A minibinder for the strand face of a LytTR regulator

A glutamate projects from a β-strand of the target, a LytTR family transcriptional regulator from Eubacteriales, and has tyrosines for close neighbours. It belongs to a site made of strands and their connecting loops, where charged and hydrophobic side chains lie side by side. The binder is a 94-residue miniprotein that meets this surface mainly with its own three-stranded sheet. Every structure and binding outcome described here is a computed prediction, and none has been measured.

The target sequence: MKLELIRIAKKKDEKIQIYYKEQSSLIQRIVELVEAEDIERLEGSNDKAEKVPIKISEILYFEAVDKRVFAYLKSEVYQVHYSLSEIEHHFKSHGFVRINKSTVINIYHIETIRPELNMRVKAILDNKEFLFINRTYKRQFEKFLKERITR

The starting binder: DEAAESLLKMVKEQIESEEDVREYPYYEPDGIRYFVRVRRLASEDEDNEKYRVTFIASTKNGSYLVYNVFISPDESSIVEAIKEFLKKVRERLQ

Backbone model:
């Protein structure tokens, strides 16, 4: 595989082009990295209705409570104005996957994954919190991990 | 008062269960719904157990408050967090 770097004028928009025969795991990882870099922050709000820019990479998980969606960071919690469904679709490349009816986890903050009784999965995050993946979501979660880590 | 006792019970129940617990909406006579989510932080030392406790209050008109703290599981720490949360509720949602 050849890598070609072309310097352009600062006023021109940068682009990445990939010519491929089959979408290998290396190609998939490059695509995911590029997509993550395209959206680094999202807009949230605090409980004073003040807008807060949130680094997406710092979000550990989202949780829906009382028809609102909250982003949980290490120390802060902010409301975001996305549904969990929108998060699953728009931020899939950032590692977000649904783990139960109310929660979408960032797999890049998972430190340890352990099987549990009743076909649940326990995910321990790098801040030491842990969350459970419900039986209904287990296959989707494991498929999501497999597609992003082993490819 | 009733809100403080209910919140204390909900926090204690979530700490003791050690399971992913559903939110417990609770209405006070003031028309505010209260939610609390407790998440345990893994620790090898039982004396240094910490919990993320996220309190949410929501009004009928759609106003809300979030109070997120990290506390020890002793009752005095829980009560102090609840007092601070309810103080914020009175200041912001009344």
């Amino acid at each position: 595989m050849k890598l070609e770097l072309i310097r352009i004028a600062k006023k021109k928009d940068e682009k990445i082009q990939i010519y491929y025969k089959e979408q290998s795991s290396l190609i998939q990882r490059i695509v995911e990295l590029v997509e993550a870099e395209d959206i680094e922050r999202l807009e949230g709000s605090n409980d004073k209705a003040e807008k807060v820019p949130i680094k997406i990479s710092e979000i550990l998980y989202f949780e829906a409570v009382d028809k609102r969606v909250f982003a949980y960071l290490k120390s802060e919690v902010y409301q975001v104005h996305y549904s969990l469904s929108e998060i699953e679709h728009h931020f899939k490349s950032h590692g977000f996957v649904r783990i139960n009816k109310s929660t979408v986890i960032n797999i890049y903050h998972i430190e340890t994954i352990r099987p549990e009784l009743n076909m649940r999965v326990k995910a321990i995050l790098d801040n030491k919190e842990f969350l459970f993946i419900n039986r209904t979501y287990k296959r989707q979660f494991e498929k999501f991990l497999k597609e992003r880590i082993t490819r | 008062d009733e809100a403080a006792e209910s919140l204390l019970k909900m926090v204690k129940e979530q700490i003791e269960s050690e399971e992913d617990v559903r939110e417990y909406p609770y209405y006070e006579p003031d028309g505010i719904r209260y939610f609390v989510r407790v998440r345990r932080l893994a620790s090898e030392d039982e004396d240094n157990e910490k919990y993320r406790v996220t309190f949410i209050a929501s009004t009928k008109n759609g106003s809300y408050l979030v109070y997120n703290v990290f506390i020890s599981p002793d009752e005095s720490s829980i009560v102090e967090a609840i007092k601070e949360f309810l103080k914020k509720v009175r200041e912001r949602l009344q």

Each round makes a change to the binder and compares the result with the reference, the best design up to that point. The starting binder is the first reference.

Consider R39F, on the binder's first strand. Relative to the reference, predicted affinity is lowered. The arginine forms a salt bridge with target E63, hydrogen-bonds to Y61 and lies against E129 and L131. Phenylalanine stays beside Y61, E63 and L131 and reaches Y72, but gives up the polar bonds and the E129 contact. Ring packing seems a poor exchange for a positive charge between glutamates, and R39 stays.

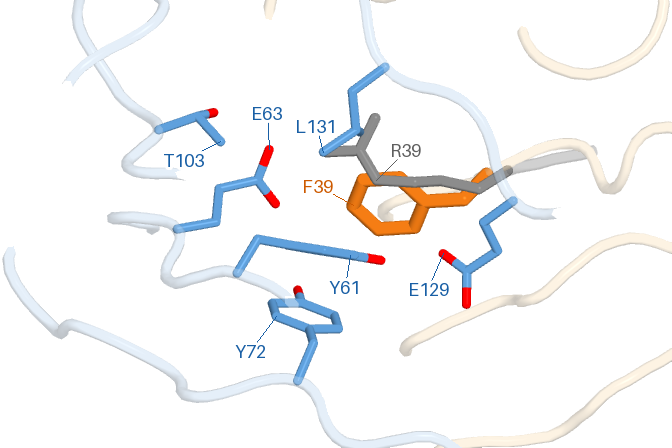
R39F with target Y61, E63, Y72, E129 and L131, showing the old side chain in gray, the new one in orange and target residues in blue. Only one of the repeated predictions is pictured each time, with dashes for its possible hydrogen bonds; the description keeps to bonds found in a majority of the models.

Provided R52A is present on the second strand, the binder's hold is predicted to loosen greatly. The arginine rests against target Y72, pairs with E129 and hydrogen-bonds to the backbone of L73 and K74. Alanine only grazes E129, and binder T54 also loses contact with Y72. The long side chain and its branched, charged tip appear to tie separate parts of the target together, which a methyl group cannot do. The change is dropped.

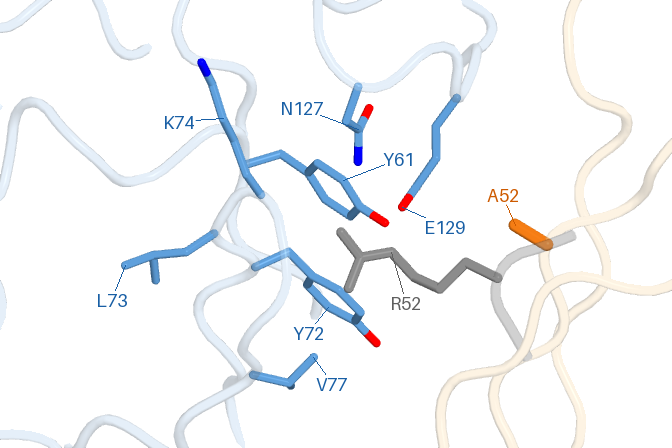
R52A with target Y72, L73, K74 and E129.

Following R92E, in the second helix, the complex shows essentially unchanged predicted binding. The arginine makes a salt bridge and a backbone hydrogen bond with target D47 and touches K48, whereas glutamate sets a like charge near D47. That even a charge reversal is tolerated suggests this pairing contributes little, perhaps because water screens it. The reference keeps R92.

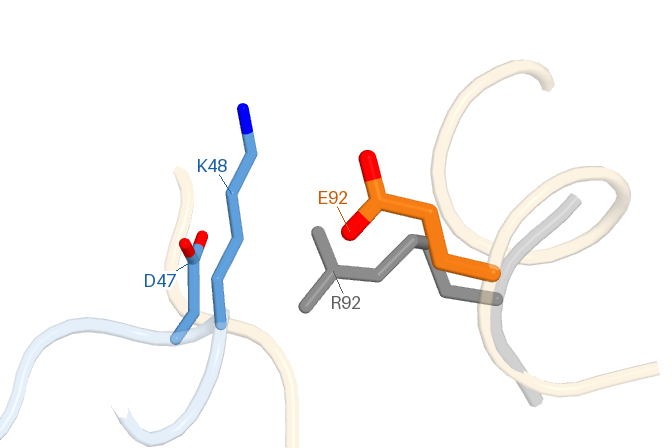
R92E with target D47 and K48.

Consider Y64F, on the third strand. Predicted affinity is neither raised nor lowered. Removing the hydroxyl costs a hydrogen bond to target Q79 and the contact with D47, but the ring still lies against target R68, F70 and Q79. The hydroxyl therefore looks dispensable. With nothing gained, the tyrosine remains.

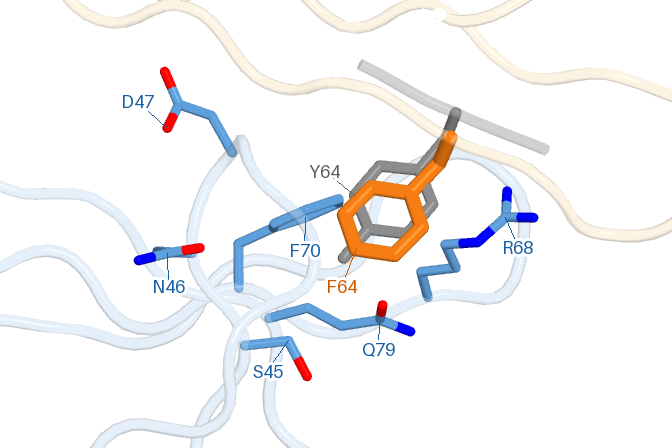
Y64F with target D47, R68, F70 and Q79.

Provided L41F is present at the end of the first strand, the hold is expected to tighten. Leucine touches target K128 and E129, and phenylalanine extends that contact to N127. Next door, binder A42 now meets target I124. A broad ring can cover the carbon-rich stems of polar side chains, which may account for the gain. L41F is carried forward in a new reference.

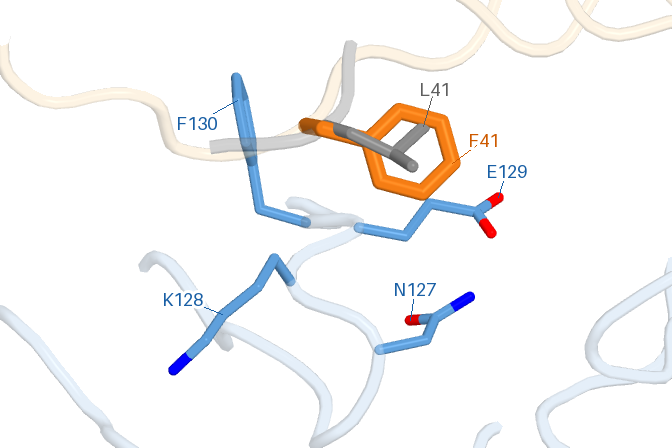
L41F with target N127, K128, E129 and F130.

Following R52H, on the second strand, the complex shows severely impaired binding in the prediction. Histidine touches target S75 but keeps none of the arginine's links to Y72, L73, K74 or E129, and binder R39 loses its salt bridge with target E63. Histidine is shorter and mostly uncharged at neutral pH, so, like alanine, it probably lacks both the reach and the charge this position needs. R52 is retained.

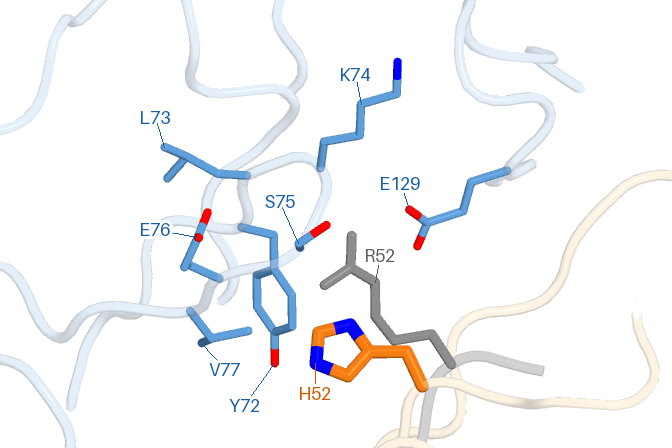
R52H with target Y72, L73, K74, S75 and E129.

Consider R39Y, on the first strand. Computed affinity falls sharply. Tyrosine lies against target Y61, Y72 and L131 and hydrogen-bonds to E63, but the salt bridge and the E129 contact are gone. Both aromatic replacements suggest that this spot prefers a flexible cation, for which a neutral hydrogen bond is no substitute. The contacts do not explain why this loss is larger than with phenylalanine. The arginine stays.

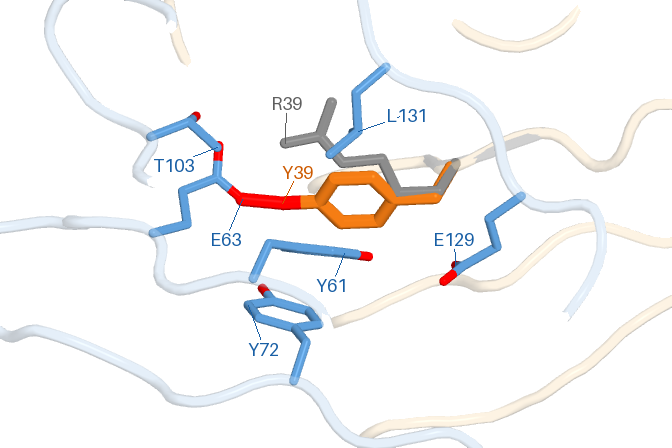
R39Y with target Y61, E63, Y72, E129 and L131.

Provided F70M is present on the binder's third strand, the modelled hold loosens. The phenylalanine sits against target S75, while methionine merely brushes K74 and S75. A rigid, flat ring may fill the space beside this loop better than a flexible chain does. The change is set aside.

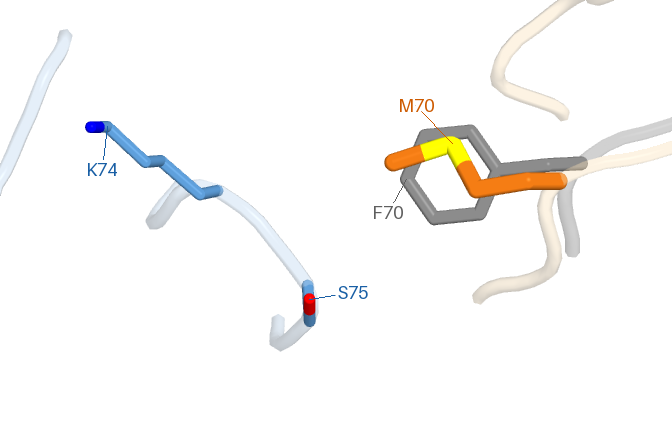
Binder F70M with target K74 and S75.

Following R40L, on the first strand, the complex shows improved predicted binding. Either residue lies against target F130 and shares a backbone hydrogen bond with it, so the local contacts do not explain the gain, although leucine is a natural partner for an aromatic ring. Farther away, binder D20 settles against target N100 and K101 and hydrogen-bonds to the K101 backbone, which may contribute. R40L joins L41F in the reference.

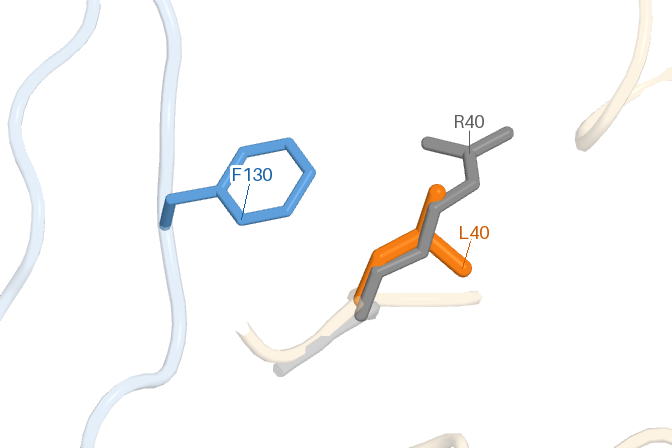
R40L with target F130.

Consider A42E, in the loop after the first strand. Predicted affinity is lowered. Glutamate keeps the alanine's contact with target I124 and its backbone hydrogen bond with K128, and adds salt bridges to R114 and K122. Binder D20, however, loses its hydrogen bonds to target K101 and N134. The new ion pairs may not repay that loss or the cost of stripping water from a charge beside I124. Alanine is kept.

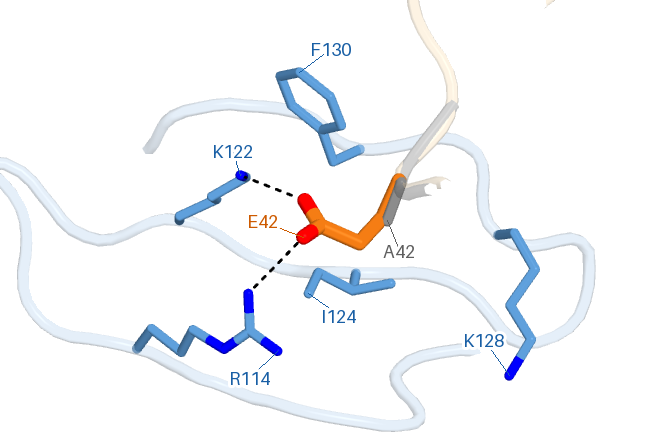
A42E with target R114, K122, I124 and K128.

Provided Y24P is present in the loop before the first strand, the hold is predicted to loosen. Tyrosine hydrogen-bonds to target E63 and also touches V65 and S102. Proline retains only V65, and binder D20 leaves target N100 and K101. Lost reach and a more constrained backbone could both unsettle this loop, so Y24 stays.

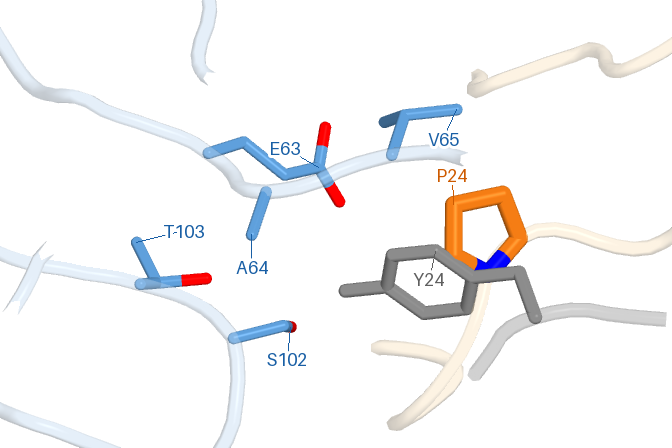
Y24P with target E63, V65 and S102.

Following R33K, on the first strand, the complex shows impaired computed binding. Lysine preserves the salt bridge with target D66, so the local contacts offer no clear reason. Arginine's broader tip might pair better with the carboxylate, and binder D20 again loses target N100 and K101. The reference is unchanged.

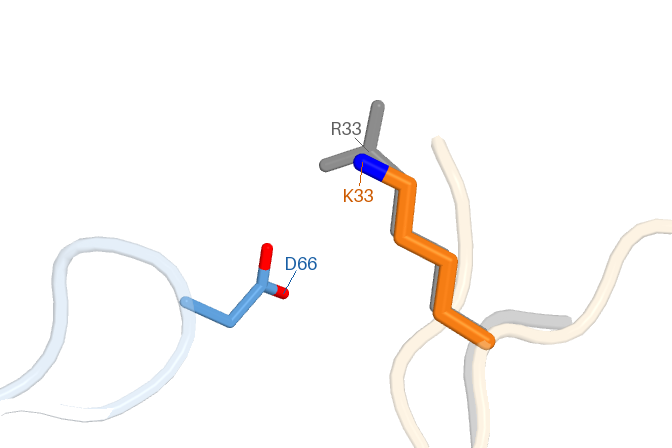
R33K with target D66.

Consider K88R, in the second helix. Predicted affinity is about the same. Neither side chain makes a lasting contact with the target, and the charge is conserved, so there is little for the interface to register. The lysine remains.

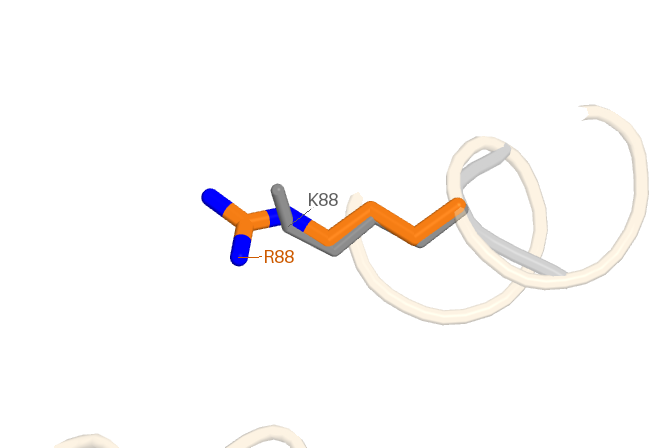
K88R, with no target residue close enough to be drawn.

Provided E19N is present in the loop before the first strand, the hold is expected to weaken. Glutamate has no steady partner on the target, while asparagine hydrogen-bonds to the backbone of F130. Neighbouring binder D20 trades target N100 and K101 for a salt bridge with R120. The new bonds seem to come with a less favorable placement of the loop, and the change is not kept.

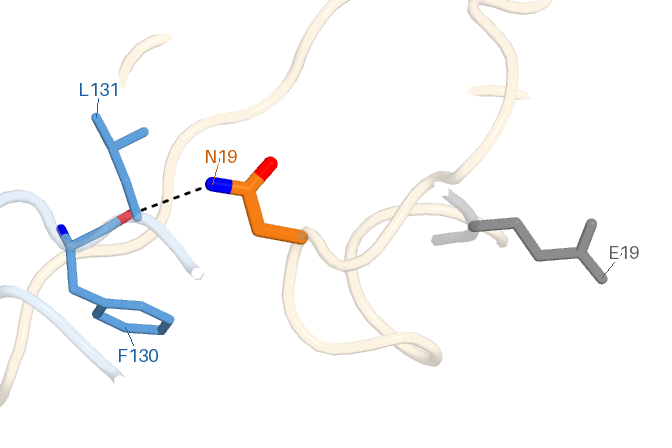
E19N with target F130 and L131, the old binder laid onto the new pose.

Following N68I, on the third strand, the complex shows greatly impaired predicted binding. Asparagine touches target V77 and hydrogen-bonds to the backbone of S75. Isoleucine touches E76 and V77 but has no polar group to offer, and binder S58 also loses its hydrogen bond to target R68. Covering a backbone group without satisfying it is a plausible cause of the penalty. Binder N68 is retained.

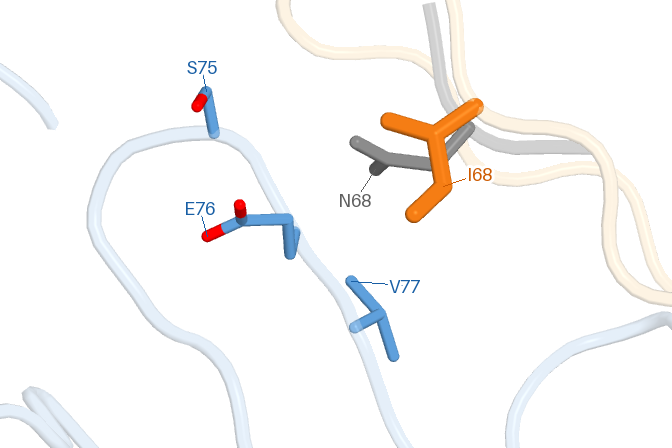
N68I with target S75, E76 and V77.

Consider Y67P, also on the third strand. Modelled affinity drops steeply. The tyrosine has no steady target contact, whereas proline meets target D47, and binder D20 loses target N100 and K101. The likelier cause lies within the binder, since proline lacks the backbone NH used in sheet pairing and could distort the strand that presents Y64, V66 and N68. The tyrosine stays.

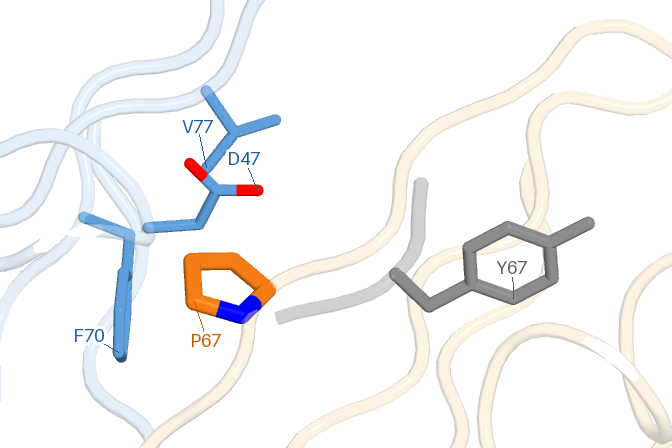
Y67P with target D47, F70 and V77.

Provided S63W is present near the start of the third strand, the predicted hold loosens. Serine and tryptophan alike only skim target R68, so the added bulk finds no new surface to cover. Binder D20 again parts from target N100 and K101, but the local contacts leave the decline unexplained. The change is discarded.

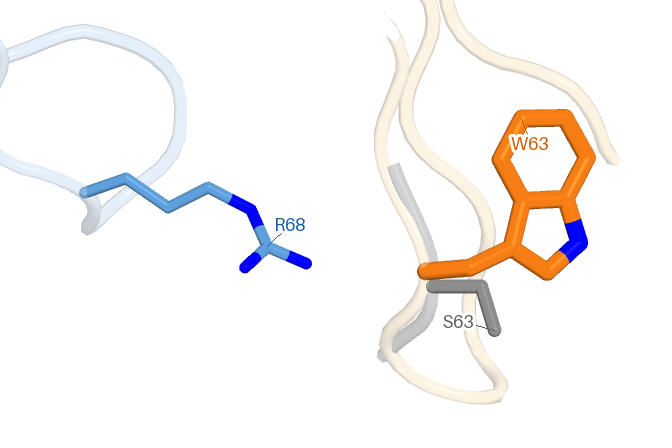
S63W with target R68.

Following Y64A, on the third strand, the complex shows impaired predicted binding. Tyrosine lies against target D47, R68, F70 and Q79 and hydrogen-bonds to Q79 and the N46 backbone. Alanine keeps only R68, and binder D20 also loses target N100 and K101. Since phenylalanine is tolerated here, the ring appears to matter more than the hydroxyl. Y64 is kept.

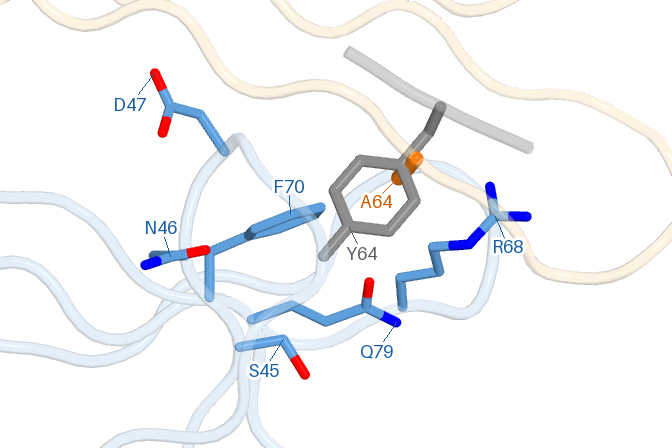
Y64A with target N46, D47, R68, F70 and Q79.

The best design overall carries L41F and R40L. It is predicted to bind far better than the starting binder, with a confidently modelled interface.

The final binder: DEAAESLLKMVKEQIESEEDVREYPYYEPDGIRYFVRVRLFASEDEDNEKYRVTFIASTKNGSYLVYNVFISPDESSIVEAIKEFLKKVRERLQ

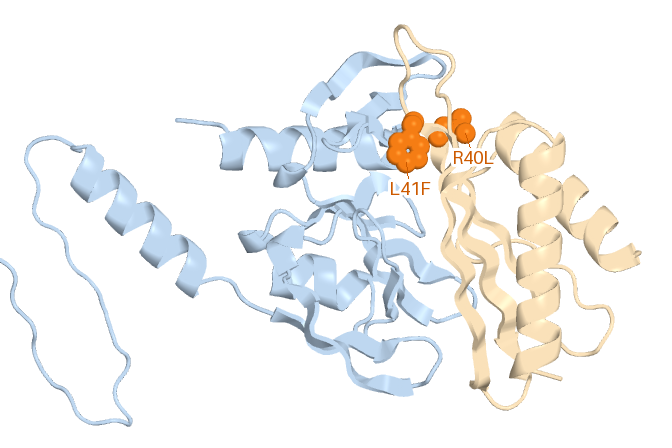
The whole final complex, with the target in pale blue, the binder in pale orange and the side chains that differ from the start as orange spheres.

The predictions favor a binder that brings long, positive side chains to the target's glutamates: R52 to E129 and the backbone near L73, and R39 to E63. They also favor a small amide at binder position 68 for the target's S75 backbone. Around these polar anchors, the preferred binder residues are leucine at 40 against target F130, phenylalanine at 41 across N127 to E129, and alanine at 42 beside I124. Rings suit binder position 64, over target R68, F70 and Q79, and position 70, beside S75. Binder Y24 and R33 are preferred to the replacements tried, while positions 88 and 92 tolerate their changes.

The predictions disfavor short or aromatic replacements for the anchoring arginines, a hydrophobe in place of binder N68, proline at 24 or 67, and extra bulk at 63. The loop around binder D20 is probably best left against target N100 and K101, although that contact shifts with many unrelated changes and its contribution is uncertain. As A42E and E19N show, an added salt bridge or hydrogen bond does not by itself improve predicted binding.